# Side-chain requirements of a nanobody against an Actinomadura PqqD family protein

A surface that mixes nonpolar side chains with charged, mostly acidic ones poses a chemical problem: a binder must cover the former without stripping water from the latter and leaving them unpaired. The site considered here, formed by helices and strands of a PqqD family protein from an unclassified Actinomadura, is such a surface. The binder is a 124-residue nanobody.

Target sequence: MTVYAPAGGVECNDLGEQMLLTTPSGKYLVLEGTAVVLWRLIDGSRTLDDLAAACGREYEGDPAQIRRDLAEVLDDWAGRGLVTAAA

Starting nanobody: QVQLVESGGSLVQPGGSLRLSCAASGRTLFIQVMGWFRQAPGKEREFVAAIGWAGGITNYADSAKGRFTLSRDNTKNTVYLQMNSLKPDDTAVYYCAADLVILNVRSEEGYSYWGQGTQVTVSS

The two are predicted to dock like this:
């Protein structure tokens, strides 16, 4: 059972409508809108299904499509060193 | 996959105007930044303009300031580049680009997804 968490060394400054992330290498990244909502849900306790259910409550849309979109976003963010998948 | 499709490229006279569109499909709920780059023949691709999800992070190359306006319609998952006062130097293939984070909006390395380009030709 895979849960998602912020990667080690990523610092987060929650500005409300924006989220500022700082990687260990010193890069600044900004998230806005739906990505801020998603980032707040990534706390080490939620599986992909949990995240899809939470996003489904926030945004109307086809649940299966939301789950596929989330899987791809999480894979992309993991590849950037922003999140980790853990058992 | 995010897919980007540019449209609106055309032949236009100097001093004219043109509006480019870039429609995004796929995981559009999470696209954080969309931008435009252009490549003239024999030159490296260069930054034109970029806009963040909420429209608050808007950035223009010096060559575009005052002449180009970038806007975003999140209900259609589309960005528009309004180009006014066009000059022959604006002739290029214009590429739409997008990313799922906002990192370095002026550099190609800040964008993971690219369209195939639309040709803009400014000639009398």

All structures and effects are computed, not measured, with each outcome resting on a model's assessment of the predicted interface. Numbering is sequential along each chain and follows no antibody scheme. Every mutant is built from, and compared with, the best design so far, called the parent. Mutations are always in the binder.

## 1. Position 100

Changing leucine 100 to methionine, in CDR3, gives a predicted loss. The leucine rests against the target's helical residues Val73 and Asp76, and its backbone hydrogen-bonds to target Trp77. The mutant cannot be placed reliably on the target. Methionine is also nonpolar, so its flexible, unbranched shape may be the drawback.

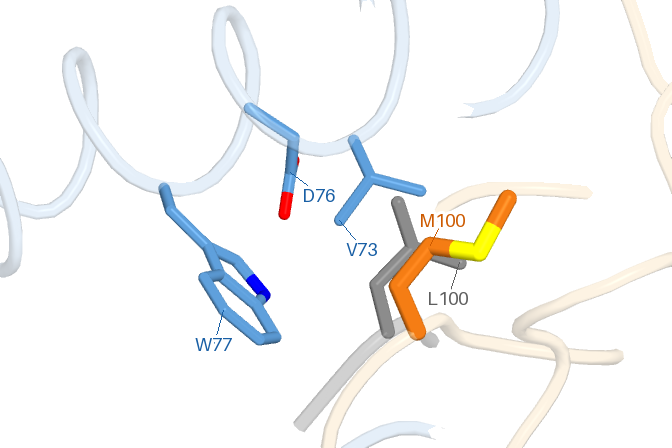
Leucine 100 to methionine near target Val73, Asp76 and Trp77, with the old side chain gray, the new one orange and target residues blue. Here and below, any dashes link polar atoms that lie close in one sampled model; only those that persist from model to model count as bonds in the text.

## 2. Position 102

Mutation of isoleucine 102 to glycine is predicted to weaken binding. This CDR3 residue forms a backbone-to-backbone hydrogen bond with Val30 of a target strand and lies against Val30 and Glu32. No dependable complex emerges with glycine, which removes the side chain and probably loosens the backbone that pairs with the strand.

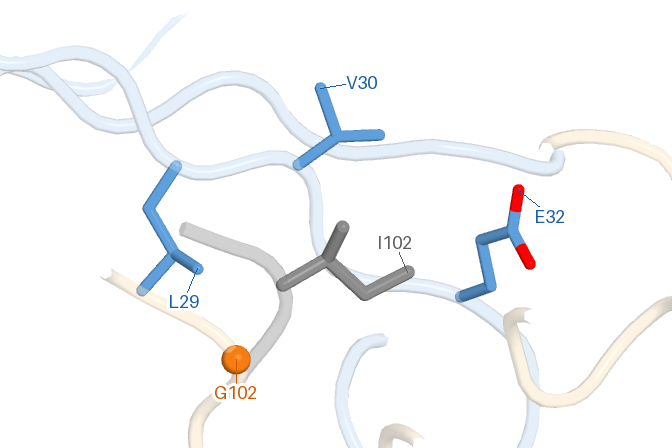
Isoleucine 102 to glycine beside target Leu29, Val30 and Glu32.

## 3. Position 27

Exchanging arginine 27 for lysine, in CDR1, is predicted to be neutral. Both side chains form a salt bridge with target Glu72, while nearby contact shifts from target Asp69 to Val73. The loss of some Trp53 contacts and of the Leu100 backbone bond elsewhere in the binder carries no apparent cost. The parent is retained.

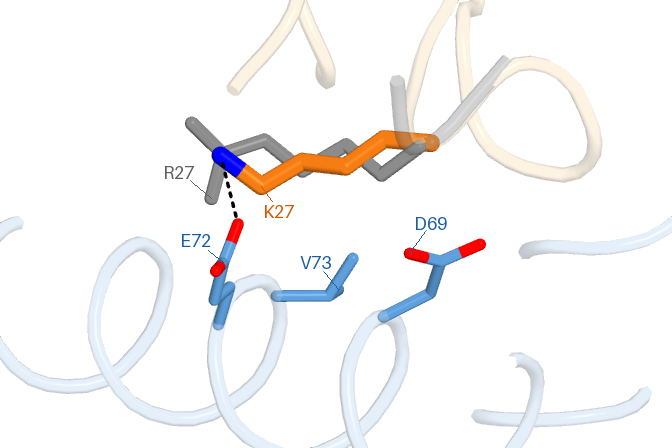
Arginine 27 to lysine near target Asp69, Glu72 and Val73.

## 4. Position 32

With glutamine 32 changed to lysine, the design ranks lower. The binder's Gln32, in CDR1, hydrogen-bonds to the backbone of the target's Glu32 and contacts both that residue and Ala35. The mutant's placement is uncertain. Despite the neighboring acid, a long cation may be a poor substitute for a neutral amide that serves a backbone group.

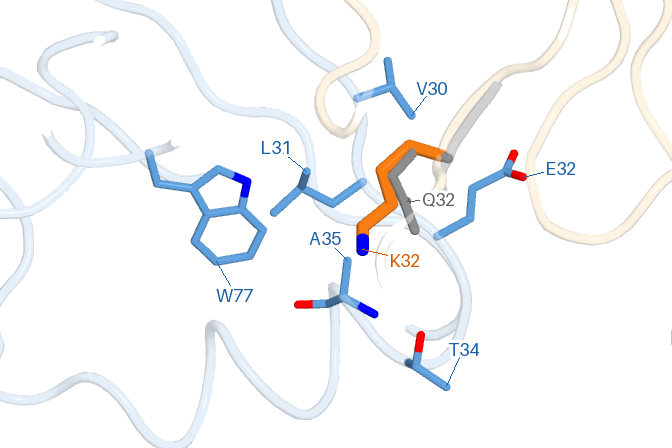
Glutamine 32 to lysine, laid onto the parent's pose, near target Leu31, Glu32 and Ala35.

## 5. Position 102

The change from isoleucine 102 to tryptophan is predicted to be deleterious. Isoleucine's contacts with target Val30 and Glu32 give way to an unresolved binding mode. Since both glycine and tryptophan rank lower, the position plausibly needs moderate bulk, enough to cover the strand without disturbing the backbone pairing.

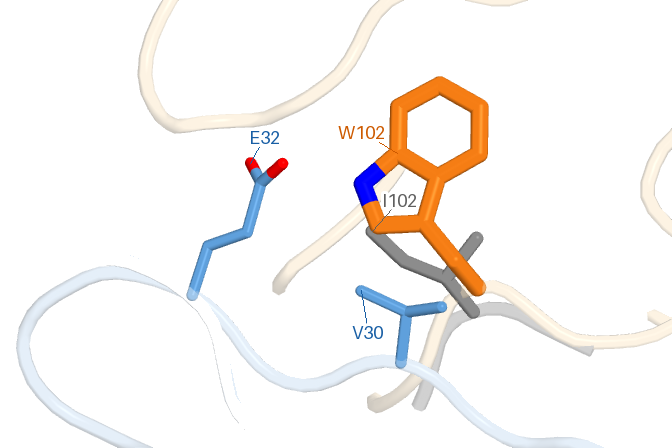
Isoleucine 102 to tryptophan, laid onto the parent's pose, beside target Val30 and Glu32.

## 6. Positions 30, 52 and 57

Combining phenylalanine 30 to aspartate, glycine 52 to methionine and isoleucine 57 to tryptophan is predicted to diminish binding. In the parent, Phe30 of CDR1 sits among target Thr34, Leu38, Asp69, Leu70 and Val73, whereas the two CDR2 residues only graze the target. The mutant has no well-defined arrangement. A carboxylate in this largely nonpolar pocket is a likely cause, but no mutation is isolated.

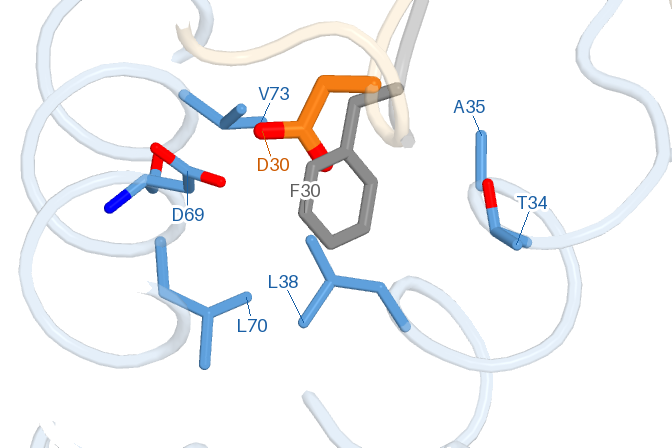
Phenylalanine 30 to aspartate, laid onto the parent's pose, among target Thr34, Leu38, Asp69, Leu70 and Val73.

## 7. Position 32

A predicted loss follows from changing glutamine 32 to arginine. As with lysine, no trustworthy structure shows whether glutamine's hydrogen bond to the backbone of target Glu32 is replaced. The two results suggest that long, positive side chains fit poorly here.

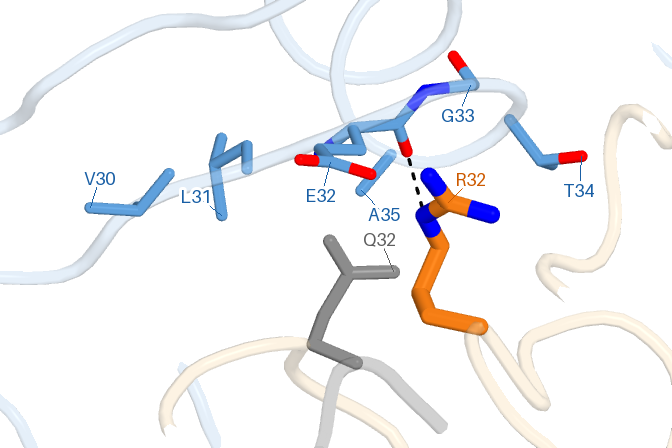
Glutamine 32 to arginine near target Leu31, Glu32, Thr34 and Ala35.

## 8. Positions 57, 99 and 101

The mutant carrying isoleucine 57 to phenylalanine, aspartate 99 to valine and valine 101 to serine ranks lower. Ile57 is peripheral, but in CDR3 Asp99 forms a salt bridge with target Arg80, and Val101 nestles against target Leu29, Leu31 and Arg80. The modelled complex becomes unreliable. Removing the charge, making the nonpolar contact polar, or both could be responsible.

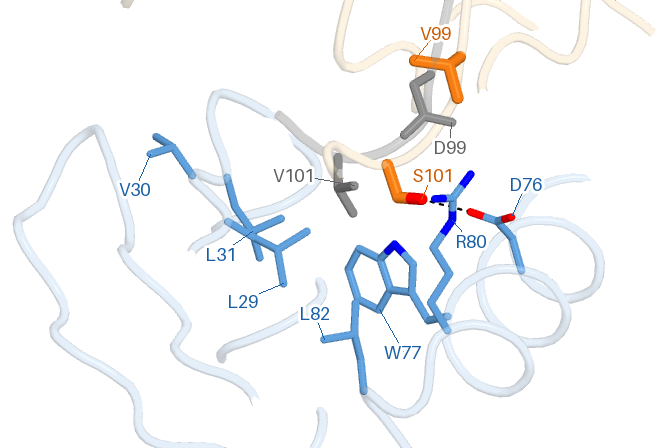
Valine 101 to serine and aspartate 99 to valine near target Leu29, Leu31 and Arg80.

## 9. Positions 32, 54 and 57

Together, glutamine 32 to asparagine, alanine 54 to serine and isoleucine 57 to serine leave the ranking essentially unchanged. Asn32 keeps the bond to the backbone of target Glu32 but no longer reaches target Ala35. Both CDR2 serines add hydrogen bonds to Glu32, while the binder's Gln1 and Leu100 lose backbone bonds. Gains and losses may cancel, and none of the mutations is kept.

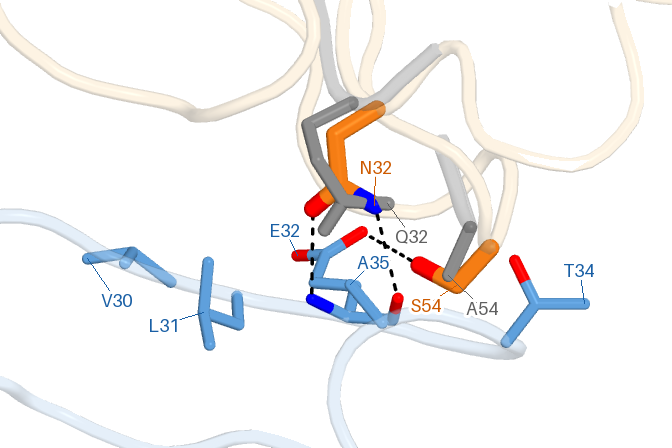
Glutamine 32 to asparagine and alanine 54 to serine near target Glu32, Thr34 and Ala35.

## 10. Position 100

Changing leucine 100 to tyrosine gives a predicted gain. The ring keeps leucine's contacts with target Val73 and Asp76 and extends to Glu72, although the backbone bond to Trp77 is absent. The binder's Thr28 also gains a backbone bond to target Asp69. A broad, rigid ring with a polar tip may suit this partly acidic helix face better than leucine or methionine. This mutant becomes the parent.

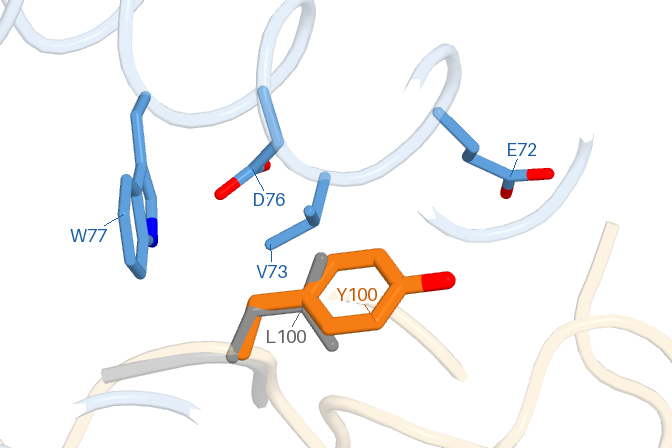
Leucine 100 to tyrosine beside target Glu72, Val73, Asp76 and Trp77.

## 11. Position 52

Mutation of glycine 52 to arginine is predicted to strengthen binding greatly. Glycine scarcely reaches target Glu32, whereas arginine forms a salt bridge with it from CDR2. The binder's Tyr100 gains the backbone bond to target Trp77, and Thr28 and Trp53 lose theirs to the target. The new charge pair is the likeliest explanation, and the contrast with position 32 suggests that a cation's placement matters. Arg52 is carried forward.

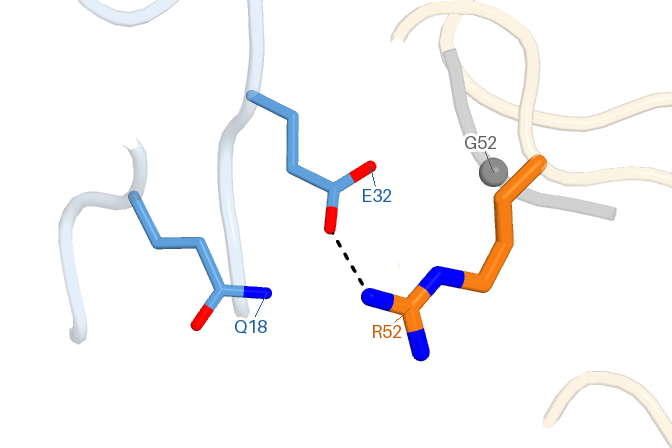
Glycine 52 to arginine near target Gln18 and Glu32.

## 12. Position 32

Introduced alone into the new parent, glutamine 32 to asparagine ranks lower. Both amides bond to the backbone of target Glu32. The binder's Tyr100 loses its bond to target Trp77 while Thr28 regains one to Asp69, so the contacts offer no clear explanation. The shorter side chain may require a less favorable seating of the loops.

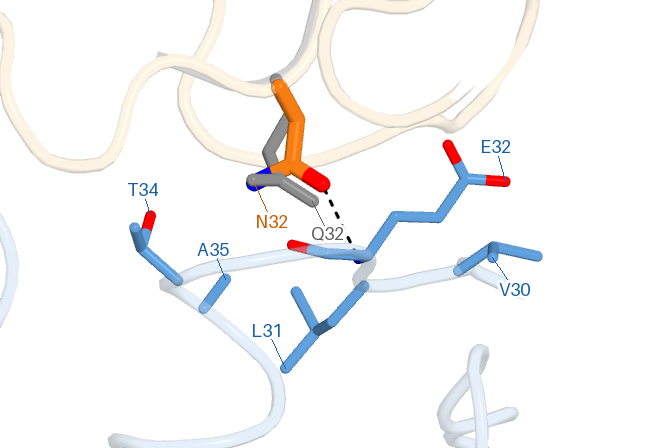
Glutamine 32 to asparagine near target Leu31, Glu32, Thr34 and Ala35.

## 13. Position 57

Changing isoleucine 57 to serine is predicted to be neutral. In this background neither side chain makes persistent contact with the target, and the serine bond to Glu32 seen in mutant 9 does not recur. The position appears to lie outside the working interface, and isoleucine stays.

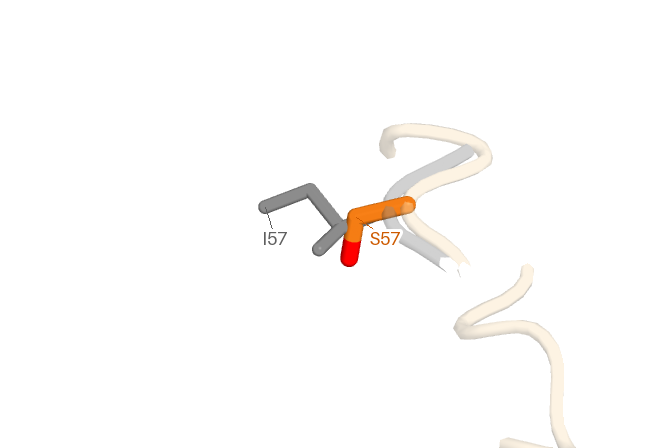
Isoleucine 57 to serine, with no target residue near enough to be drawn.

## 14. Position 27

The mutant with arginine 27 changed to tyrosine ranks level with the parent. Arginine lies against target Asp69 and Glu72, now without a salt bridge, and tyrosine contacts target Gln65 instead. With lysine also tolerated earlier, neither arginine's shape nor its charge seems essential. The parent is unchanged.

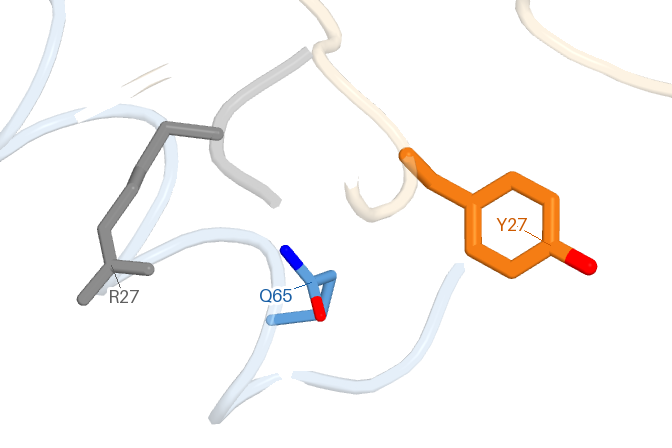
Arginine 27 to tyrosine near target Gln65, with the parent laid onto the mutant's pose.

## 15. Positions 26, 55 and 103

The combination of glycine 26 to proline, glycine 55 to serine and leucine 103 to serine is predicted to boost binding. In CDR2, Ser55 hydrogen-bonds to target Glu32 through both backbone and side chain, where glycine had no lasting contact. Pro26, like the glycine it replaces, only brushes the target, but may stiffen CDR1. Ser103 in CDR3 merely skims target Tyr28 and Leu29. The new bonds are a plausible source of the gain, though credit cannot be assigned, and all three mutations are kept.

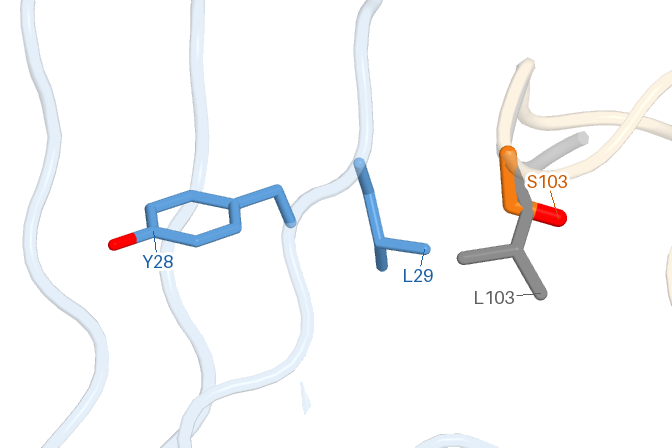
Leucine 103 to serine near target Tyr28 and Leu29.

## 16. Position 100

Changing tyrosine 100 to asparagine is predicted to be deleterious. Asparagine still touches target Val73 and Asp76 and adds a hydrogen bond to Asp76, but gives up the Glu72 contact and the backbone bond to Trp77. The binder's Tyr113 also loses its hold on Asp76. The new polar interaction apparently cannot replace the ring's coverage of the helix.

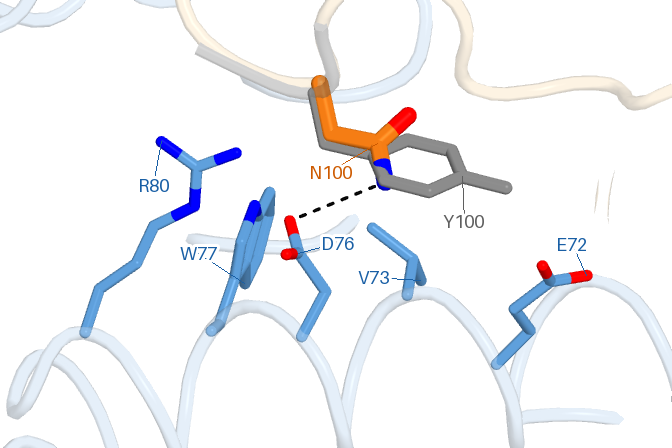
Tyrosine 100 to asparagine beside target Glu72, Val73, Asp76 and Trp77.

## 17. Positions 27, 99 and 102

A large predicted loss accompanies arginine 27 to tyrosine, aspartate 99 to phenylalanine and isoleucine 102 to proline. No credible binding geometry remains. Phenylalanine cannot keep the salt bridge to target Arg80, and proline lacks the amide hydrogen that pairing with target Val30 may need. Since Tyr27 was neutral in the preceding parent, suspicion falls on the two CDR3 mutations, whose effects are not separated.

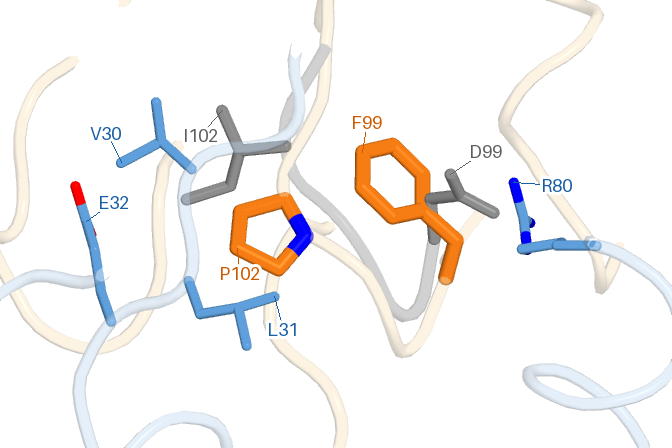
Isoleucine 102 to proline and aspartate 99 to phenylalanine near target Val30, Glu32 and Arg80.

## The final design and the requirements of the site

Mutant 15 is the best design overall. It ranks far higher than the starting nanobody, has a confidently predicted interface, and differs from the start by Pro26, Arg52, Ser55, Tyr100 and Ser103.

Final nanobody: QVQLVESGGSLVQPGGSLRLSCAASPRTLFIQVMGWFRQAPGKEREFVAAIRWASGITNYADSAKGRFTLSRDNTKNTVYLQMNSLKPDDTAVYYCAADYVISNVRSEEGYSYWGQGTQVTVSS

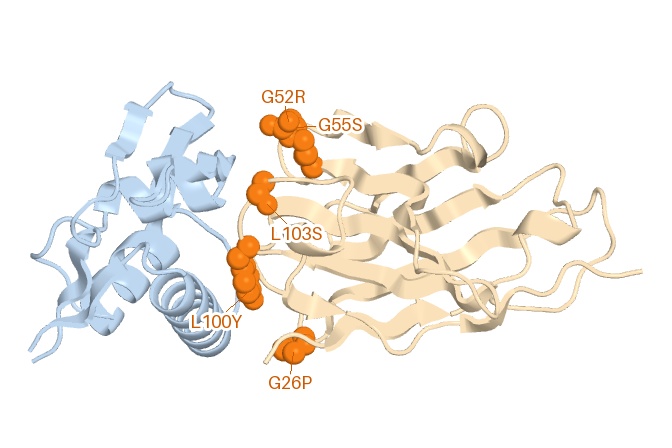
The final complex, with the target pale blue, the binder pale orange and the side chains that differ from the start as orange spheres.

The predictions favor a binder that engages both the strand and the helices. At the strand, target Glu32 is best served by arginine at binder position 52, with Ser55 adding hydrogen bonds and Gln32 addressing its backbone. Binder position 102 favors a medium-sized nonpolar residue, isoleucine among those tried, whose backbone pairs with target Val30. On the helix bearing target Glu72, Val73 and Asp76, the preferred residue is tyrosine at binder position 100.

The modelled interface also relies on the binder's Phe30 in the largely nonpolar pocket, Val101 against target Leu29 and Leu31, and Asp99 opposite target Arg80, although these were only mutated in combination. Binder positions 27 and 57 appear permissive. The predictions argue against lysine, arginine or asparagine at 32, methionine or asparagine at 100, and glycine or tryptophan at 102. With less certainty, they also disfavor proline at 102, polar replacements at 30 and 101, and removal of the acid at 99.